# Antibody variants against the exodeoxyribonuclease VII small subunit

A methionine lay amid the helical surface considered here, with leucines and isoleucines to one side and a lysine a turn further along its helix. The target was the exodeoxyribonuclease VII small subunit from Bacteroidota, and the binder was an antibody Fv. Every structure and binding outcome described here was predicted by computation, and none was measured.

Target sequence: MTQKQTYTTAITELENILKQLENTEEINMDEIASKLKRASELMEFCKKQLHMIDQDLEKMIADLEK

Starting Fv: VH: QVQLVQSGAEVKKPGASVKVSCKGSGYVFLFLIIHWVRQAPGQRLEWIGEIFAYDGEIKYNQKFKGRVTLTVDISASTAYMELSSLRSEDTAVYYCARSYLFHLHAFDIWGQGTLVTVSS VL: DVVMTQSPLSLPVTPGEPASISCRSSQSLVSSSGVNYLNWYLQKPGQSPQLLIYGASNRYSGVPDRFSGSGSGTDFTLKISRVEAEDVGVYYCMQSRHLPYTFGQGTKVEIK

Predicted starting complex, target first:
């Protein structure tokens, strides 16, 4: 079963990565770079999803007012 | 230890400007929204504005537009708020605070506050 | 600006007893997706505010479970099931749905 990337799954993964990056645990620089790259990808996905939600609402309101 | 460390207290004359710094820590700074909030003596908390470190997007409380400038220095993990044309009613403790996008703009960590006193 | 109104503004309590603080907004804080943009902070004497509750009902990490938040839309409540001495300070609600973000007047909780 392939798990689908949604806003909720992306936020959960992003929060997890950022918690790991906030800790003072020793992690090597390659692992830090990998986590930062993934966090950035997830942030881009989340920003896009929030923008699409706002556009859908605007369209729905416009349709109702016609 | 996650914390925001602000620059020290300032005493200014009316008409001057003040620039307060807010230094974050760690690798998460890029993903933070940094907010600025002030509290004048005996008054409620007042939101000034925010800057999203990730893309530099800024939102201001209209009350301060034209007098406030928000910036970030990502390499230094530091946000700045500059308030110009100071008046005596700008005397307040100025806080920086952070949020992540996914915390509904809740401010989970606050700086220690910077007292700005504007007097003749 | 969205007006946030807290009640009561002063709340003397006996340790071990419950406390309840009301926050009302002049506009709805619930989004089309059902999320409430209402947060609660405590400012202890001489300290910066600290986050207690976000999204009306979500307890922030490390906040004791004696704190709970409820409500939706325009009416919200913070409850402390058993007030402890370290709970004294000023409690603020804040809305983050509409710009500018705005805070309530504060509710001063103190031991009588």

Residues are numbered sequentially along each chain, not by an antibody scheme. In the starting model, heavy CDR-H1 and CDR-H2 met that methionine, target Met43, while CDR-H3 lay along target Ile11 to Glu22. Each step mutated the best design so far, called the template, and was compared with it.

## Heavy Leu30Lys

Heavy Leu30, in CDR-H1, had no lasting contact with the target. Lysine made predicted binding stronger and entered the template. It formed a hydrogen bond to target Ser40, and heavy Asp55 gained packing against target Lys47. A polar side chain probably suited this edge of the interface better than leucine.

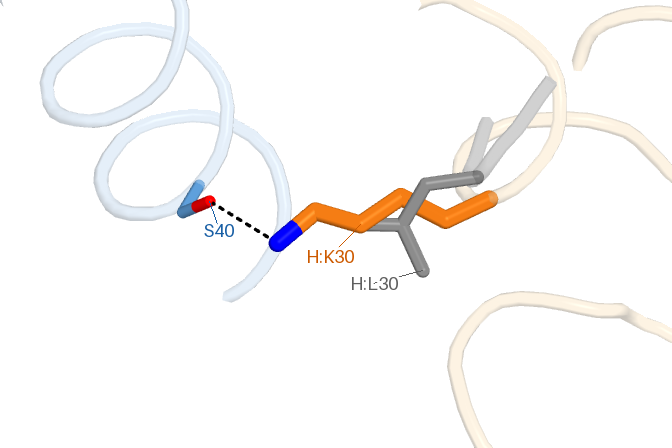
Heavy Leu30Lys beside target Ser40, with the old side chain in gray, the new one in orange and target residues in blue. Throughout, dashed lines are the polar contacts of just the one model drawn; the text follows the consensus of the predictions, so the two can differ.

## Heavy Phe102Arg + light Arg97Tyr

Heavy Phe102, in CDR-H3, rested on target Ile11, Glu15 and Leu18, whereas light Arg97, in CDR-L3, had no consistent partner. Predicted binding was weaker for the pair. Heavy Arg102 retained only target Ile11, and light Tyr97 grazed target Leu57. Losing the ring from a largely nonpolar patch was the likely cause, although the mutations were not separated.

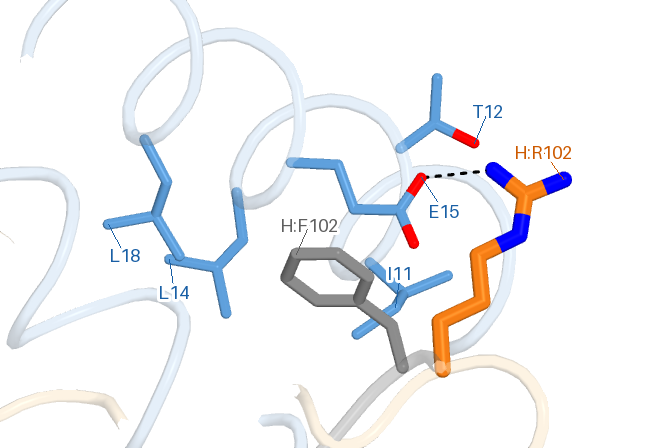
Heavy Phe102Arg with target Ile11, Leu14, Glu15 and Leu18.

## Heavy Tyr54Val

In CDR-H2, heavy Tyr54 lay against target Met43, Glu44 and Lys47, hydrogen bonding to Glu44 and the Ser40 backbone. With valine, predicted binding was weaker. The short side chain scarcely reached target Met43, and a new salt bridge from heavy Glu57 to target Lys47 apparently could not make up for the ring.

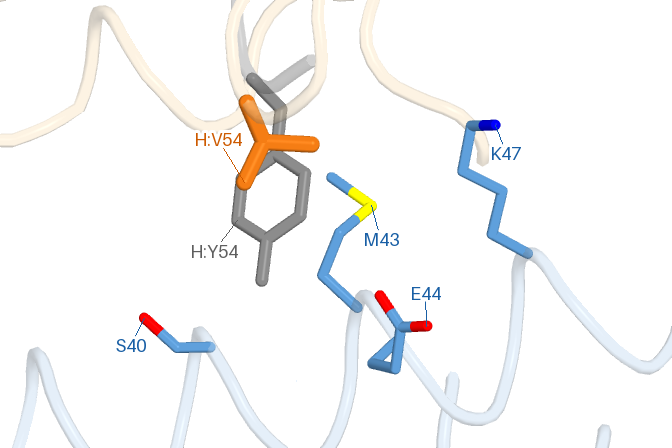
Heavy Tyr54Val with target Ser40, Met43, Glu44 and Lys47.

## Heavy Phe31Ser + heavy Asp55Gln

Heavy Phe31, in CDR-H1, occupied a patch formed by target Leu18, Leu36, Ala39, Ser40 and Met43. Heavy Asp55, in CDR-H2, made a salt bridge with target Lys47. Replacing both left predicted binding much weaker, and the Fv could not be placed reliably. Lost hydrophobic packing, lost charge pairing or both may have been responsible.

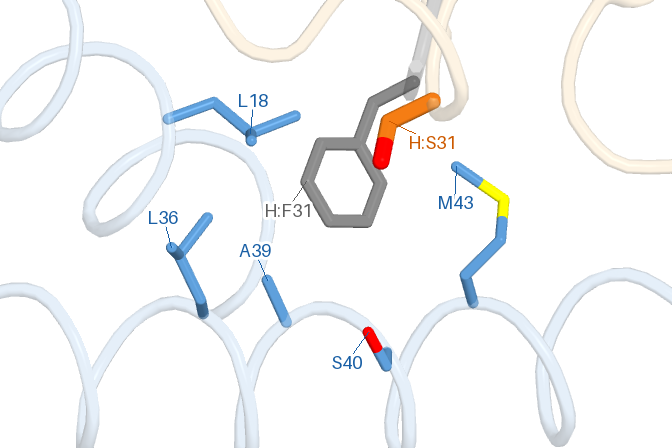
Heavy Phe31Ser laid onto the template's pose, with target Leu18, Leu36, Ala39, Ser40 and Met43.

## Heavy Leu101Phe + light Ser31Arg

Heavy Leu101, in CDR-H3, touched only target Leu50, and light Ser31, in CDR-L1, had no stable contact. This step gave stronger predicted binding, and both mutations were carried forward. Heavy Phe101 reached target Ile11, Leu14, Met43, Cys46 and Leu50, while heavy His103 gained packing on target Glu15. Light Arg31 found no regular partner, so the ring's wider hydrophobic coverage was the more plausible cause, though it was not tested alone.

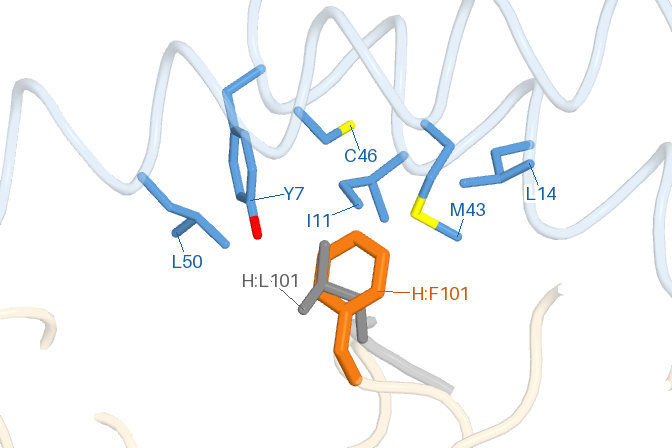
Heavy Leu101Phe with target Tyr7, Ile11, Leu14, Met43, Cys46 and Leu50.

## Heavy Phe52Asp + heavy Tyr54Phe

Heavy Phe52, in CDR-H2, leaned on target Met43, beside heavy Tyr54 with its packing and hydrogen bonds along target Ser40 to Lys47. The double mutant was predicted to bind more strongly and became the template. Heavy Asp52 joined Asp55 in pairing with target Lys47, and heavy Phe54 covered target Ser40, Met43, Glu44 and Lys47. The added salt bridge may have outweighed the loss of the hydrogen bonds and some packing elsewhere, but neither mutation was isolated.

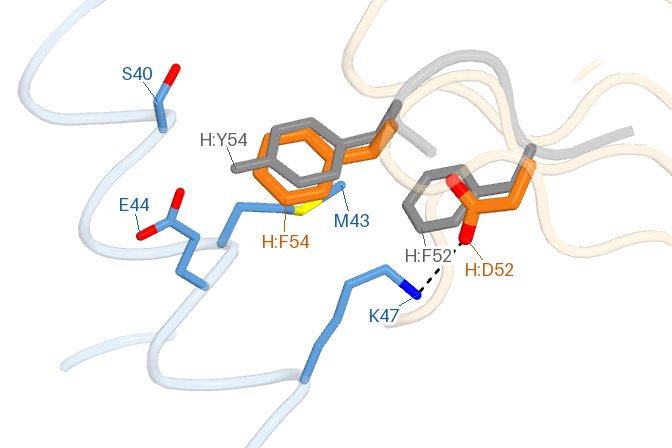
Heavy Phe52Asp + heavy Tyr54Phe with target Ser40, Met43, Glu44 and Lys47.

## Heavy Phe54Leu

Leucine replaced the heavy Phe54 ring, which spanned target Ser40, Met43, Glu44 and Lys47. Predicted binding became much weaker. Only the Met43 contact survived, suggesting that hydrophobicity was insufficient without the reach and flat face of a ring.

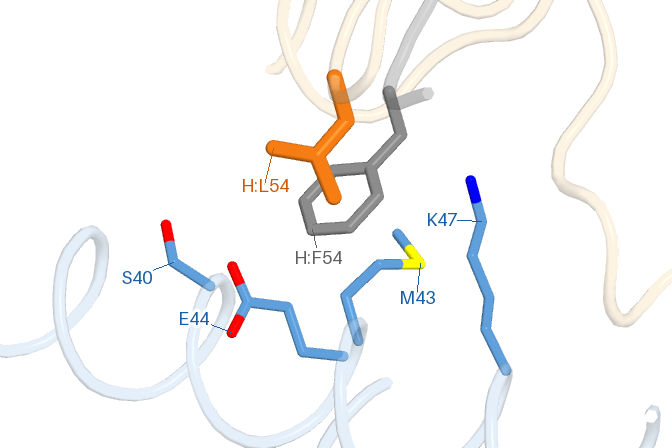
Heavy Phe54Leu with target Ser40, Met43, Glu44 and Lys47.

## Heavy Asp52Thr + heavy Tyr100Phe

Heavy Asp52 paired with target Lys47, while heavy Tyr100, in CDR-H3, sat on target Leu18 and hydrogen bonded to Glu22. Much weaker predicted binding followed their replacement. Heavy Thr52 only brushed target Lys47, which also lost its contact with heavy Phe54. Heavy Phe100 kept target Leu18 but lacked the hydroxyl needed for Glu22. Both polar losses may have contributed.

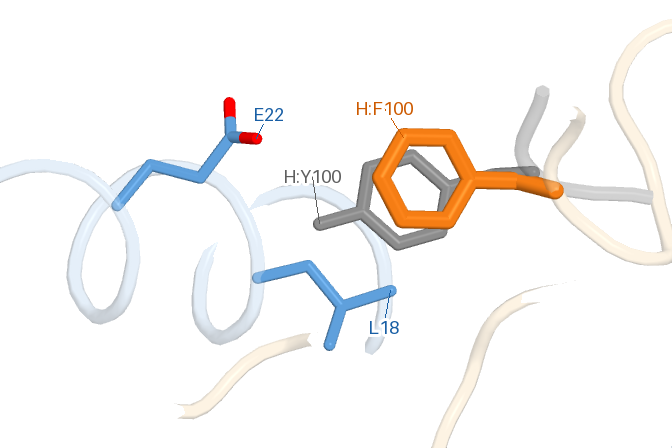
Heavy Tyr100Phe with target Leu18 and Glu22.

## Heavy Phe31Leu + heavy His103Tyr

Heavy Phe31 filled the patch between target Leu18, Leu36 and Met43, and heavy His103, in CDR-H3, packed against and hydrogen bonded to target Glu15. The variant showed weaker predicted binding. Heavy Leu31 held only target Met43, heavy Tyr103 hardly met target Glu15, and heavy Lys30 lost its hydrogen bond. Leucine probably underfilled the patch, although its share of the effect was unresolved.

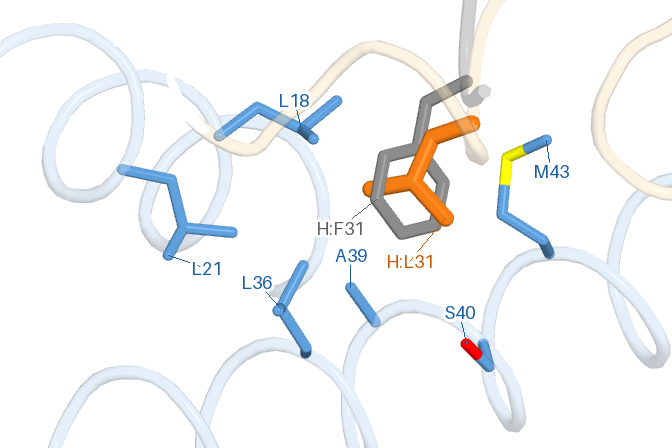
Heavy Phe31Leu with target Leu18, Leu36, Ala39, Ser40 and Met43.

## Heavy Phe54Ile

Heavy Phe54, lying along the target helix from Ser40 to Lys47, was changed to isoleucine. The result was much weaker predicted binding. Isoleucine merely skimmed target Lys47 and the pose shifted, with loss of the heavy Lys30 hydrogen bond and the heavy Asp55 salt bridge. The ring may therefore have helped to position its neighbours.

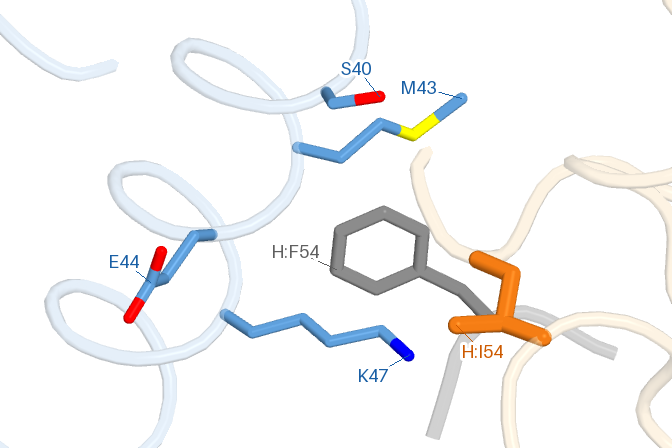
Heavy Phe54Ile with target Ser40, Met43, Glu44 and Lys47.

## Heavy Phe31Glu

Glutamate took the place of heavy Phe31 against target Leu18, Leu36, Ala39, Ser40 and Met43. This mutation alone made predicted binding much weaker. No dependable pose emerged, but burying a carboxylate among mostly nonpolar side chains would be expected to be costly.

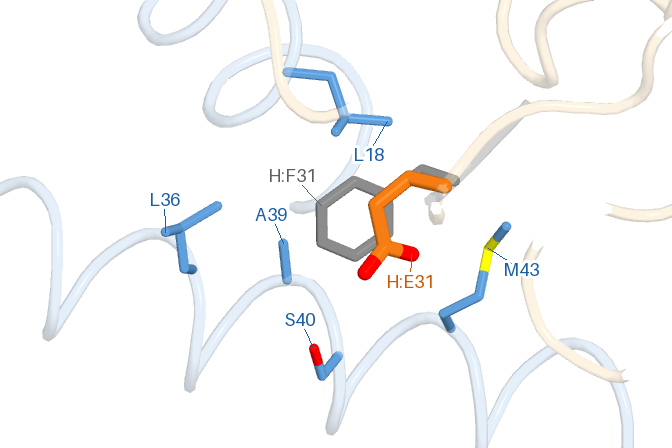
Heavy Phe31Glu laid onto the template's pose, with target Leu18, Leu36, Ala39, Ser40 and Met43.

## Heavy Val28Arg

Heavy Val28, in CDR-H1, touched target Leu21 and Glu22. Predicted binding was much weaker with arginine. The new residue kept those contacts, added target Leu18 and formed a salt bridge with Glu22, but heavy Arg98 and Tyr100 both lost their bonds to that glutamate. Arginine seemed to compete for a partner that was already well satisfied.

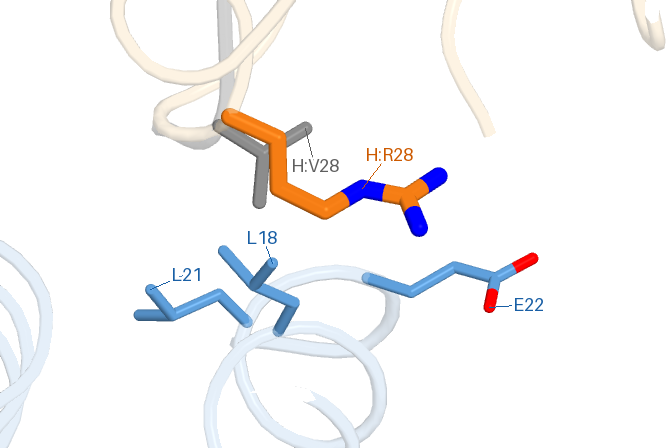
Heavy Val28Arg with target Leu18, Leu21 and Glu22.

## Heavy Tyr27Phe + heavy Phe31Arg

Within CDR-H1, heavy Tyr27 contacted target Thr24 and Ile32, and heavy Phe31 covered the patch around target Ala39. Together the mutations gave much weaker predicted binding and left the placement of the Fv uncertain. A charge in the nonpolar patch was a likelier cause than the missing hydroxyl, though this step could not distinguish them.

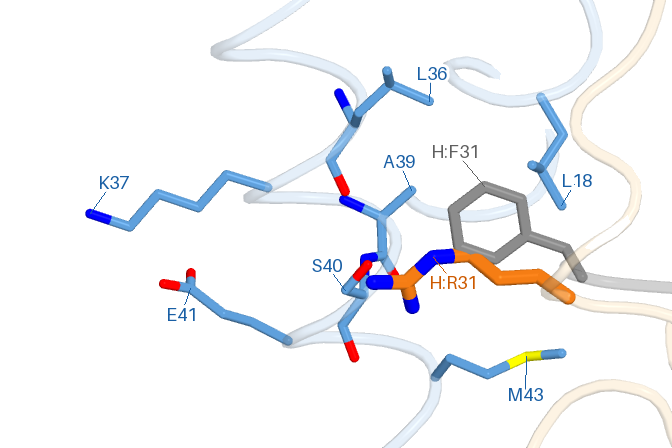
Heavy Phe31Arg laid onto the template's pose, with target Leu18, Leu36, Ala39, Ser40 and Met43.

## Heavy Asp52Leu + heavy Tyr100Phe

This step altered heavy Asp52, a partner of target Lys47, and heavy Tyr100, which met target Leu18 and Glu22. Predicted binding came out weaker. Heavy Leu52 packed against target Lys47, heavy Phe100 retained only target Leu18, and heavy Glu57 formed a salt bridge to the lysine. The substitute contacts with Lys47 may explain why the penalty was smaller than with threonine at heavy position 52.

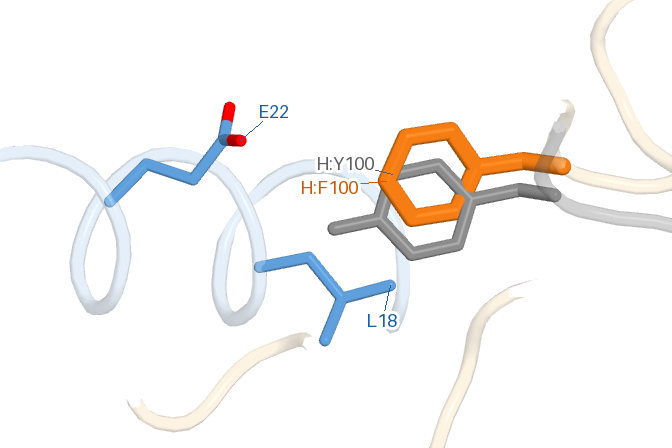
Heavy Tyr100Phe beside target Leu18 and Glu22.

## Heavy Asp52Glu + heavy Arg98His

Both original residues made salt bridges, heavy Asp52 with target Lys47 and heavy Arg98, in CDR-H3, with target Glu22. The pair of mutations left predicted binding much weaker. Heavy Glu52 preserved its bridge, whereas heavy His98 made no sustained contact. This pointed to the loss at target Glu22, without excluding a cost from the longer acid.

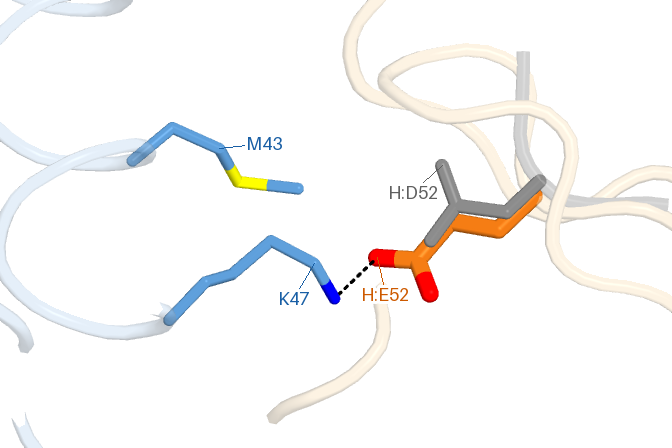
Heavy Asp52Glu with target Met43 and Lys47.

## Heavy Phe54Val + heavy Phe102Tyr

Heavy Phe54 lay along target Ser40 to Lys47, and heavy Phe102 covered target Ile11, Leu14, Glu15 and Leu18. Binding was predicted to be much weaker after this step. Heavy Tyr102 kept the same partners, but heavy Val54 barely reached target Met43 and Lys47, and heavy Lys30, Asp55 and His103 lost their polar bonds. The earlier valine result made position 54 the likelier cause.

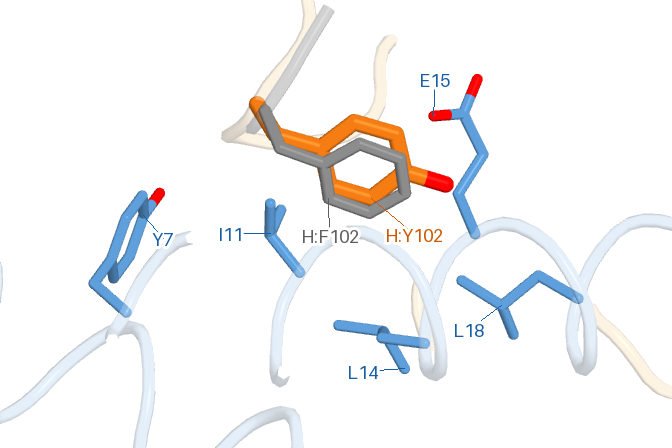
Heavy Phe102Tyr with target Tyr7, Ile11, Leu14, Glu15 and Leu18.

## Heavy Phe31Arg

Arginine was introduced alone at heavy Phe31, whose ring sat among target Leu18, Leu36 and Met43. Predicted binding was much weaker, and the complex had no trustworthy pose. Arginine thus needed no help from heavy Tyr27Phe to cause a large loss, and the patch appeared to reject either charge.

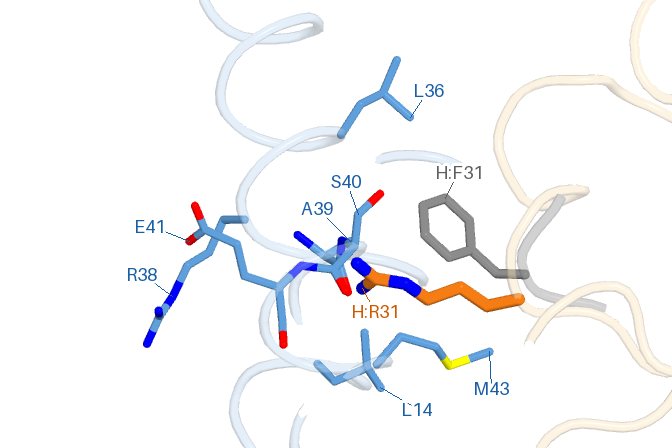
Heavy Phe31Arg laid onto the template's pose, with target Leu14, Leu36, Ala39, Ser40 and Met43.

## Heavy Lys30Gln

Heavy Lys30, which hydrogen bonded to target Ser40, was replaced by glutamine. Predicted binding was essentially unchanged, and the template kept lysine. Glutamine made only glancing contact with target Leu36 and Ser40, so the earlier gain here may have owed more to replacing leucine with a polar residue than to the hydrogen bond.

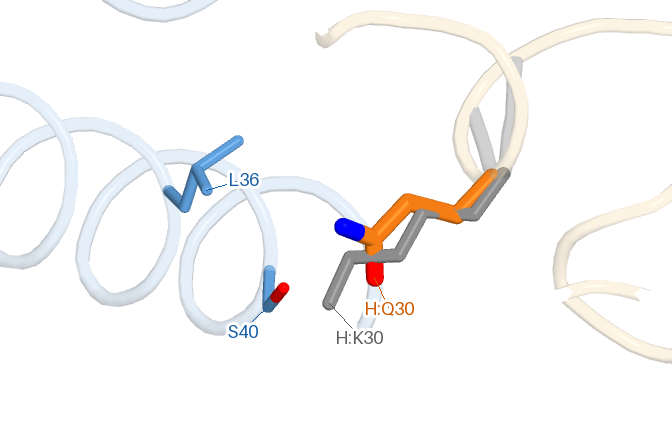
Heavy Lys30Gln with target Leu36 and Ser40.

## The resulting design and the preferences of the site

The best design carried heavy Leu30Lys + Phe52Asp + Tyr54Phe + Leu101Phe, together with light Ser31Arg. Its predicted binding was much stronger than that of the starting Fv, and its interface was modelled with moderate confidence.

Final Fv: VH: QVQLVQSGAEVKKPGASVKVSCKGSGYVFKFLIIHWVRQAPGQRLEWIGEIDAFDGEIKYNQKFKGRVTLTVDISASTAYMELSSLRSEDTAVYYCARSYFFHLHAFDIWGQGTLVTVSS VL: DVVMTQSPLSLPVTPGEPASISCRSSQSLVRSSGVNYLNWYLQKPGQSPQLLIYGASNRYSGVPDRFSGSGSGTDFTLKISRVEAEDVGVYYCMQSRHLPYTFGQGTKVEIK

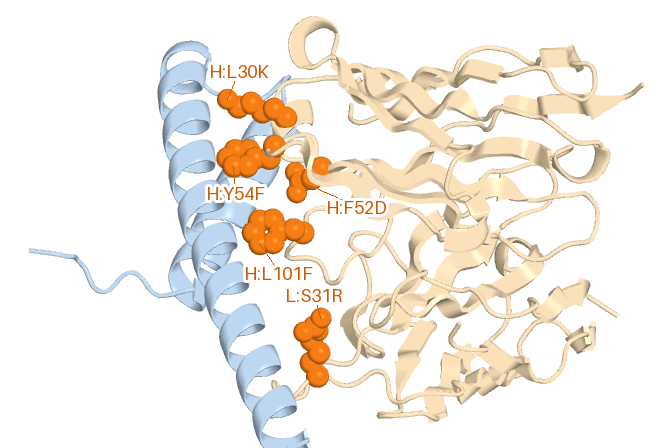
The whole final complex, with the target in pale blue, the binder in pale orange and side chains that differ from the start as orange spheres.

The predictions favored a heavy-chain interface built on aromatic rings. Heavy Phe31 filled the patch between target Leu18, Leu36 and Met43, a ring at heavy position 54 covered target Ser40 to Lys47, and heavy Phe101 and Phe102 extended the packing over target Ile11, Leu14 and Leu50. The evidence was firmest at heavy positions 31 and 54, where single mutations were tested.

Around this core, the predictions favored polar partners for the target's charges: heavy Asp52 and Asp55 for target Lys47, heavy Arg98 and Tyr100 for target Glu22, and heavy His103 for target Glu15, although these were mutated only in combination. Heavy position 30 accepted lysine or glutamine. The predictions disfavored charged or smaller residues at heavy position 31, aliphatic residues at heavy position 54, and an arginine at heavy position 28 that could disturb the existing partners of target Glu22.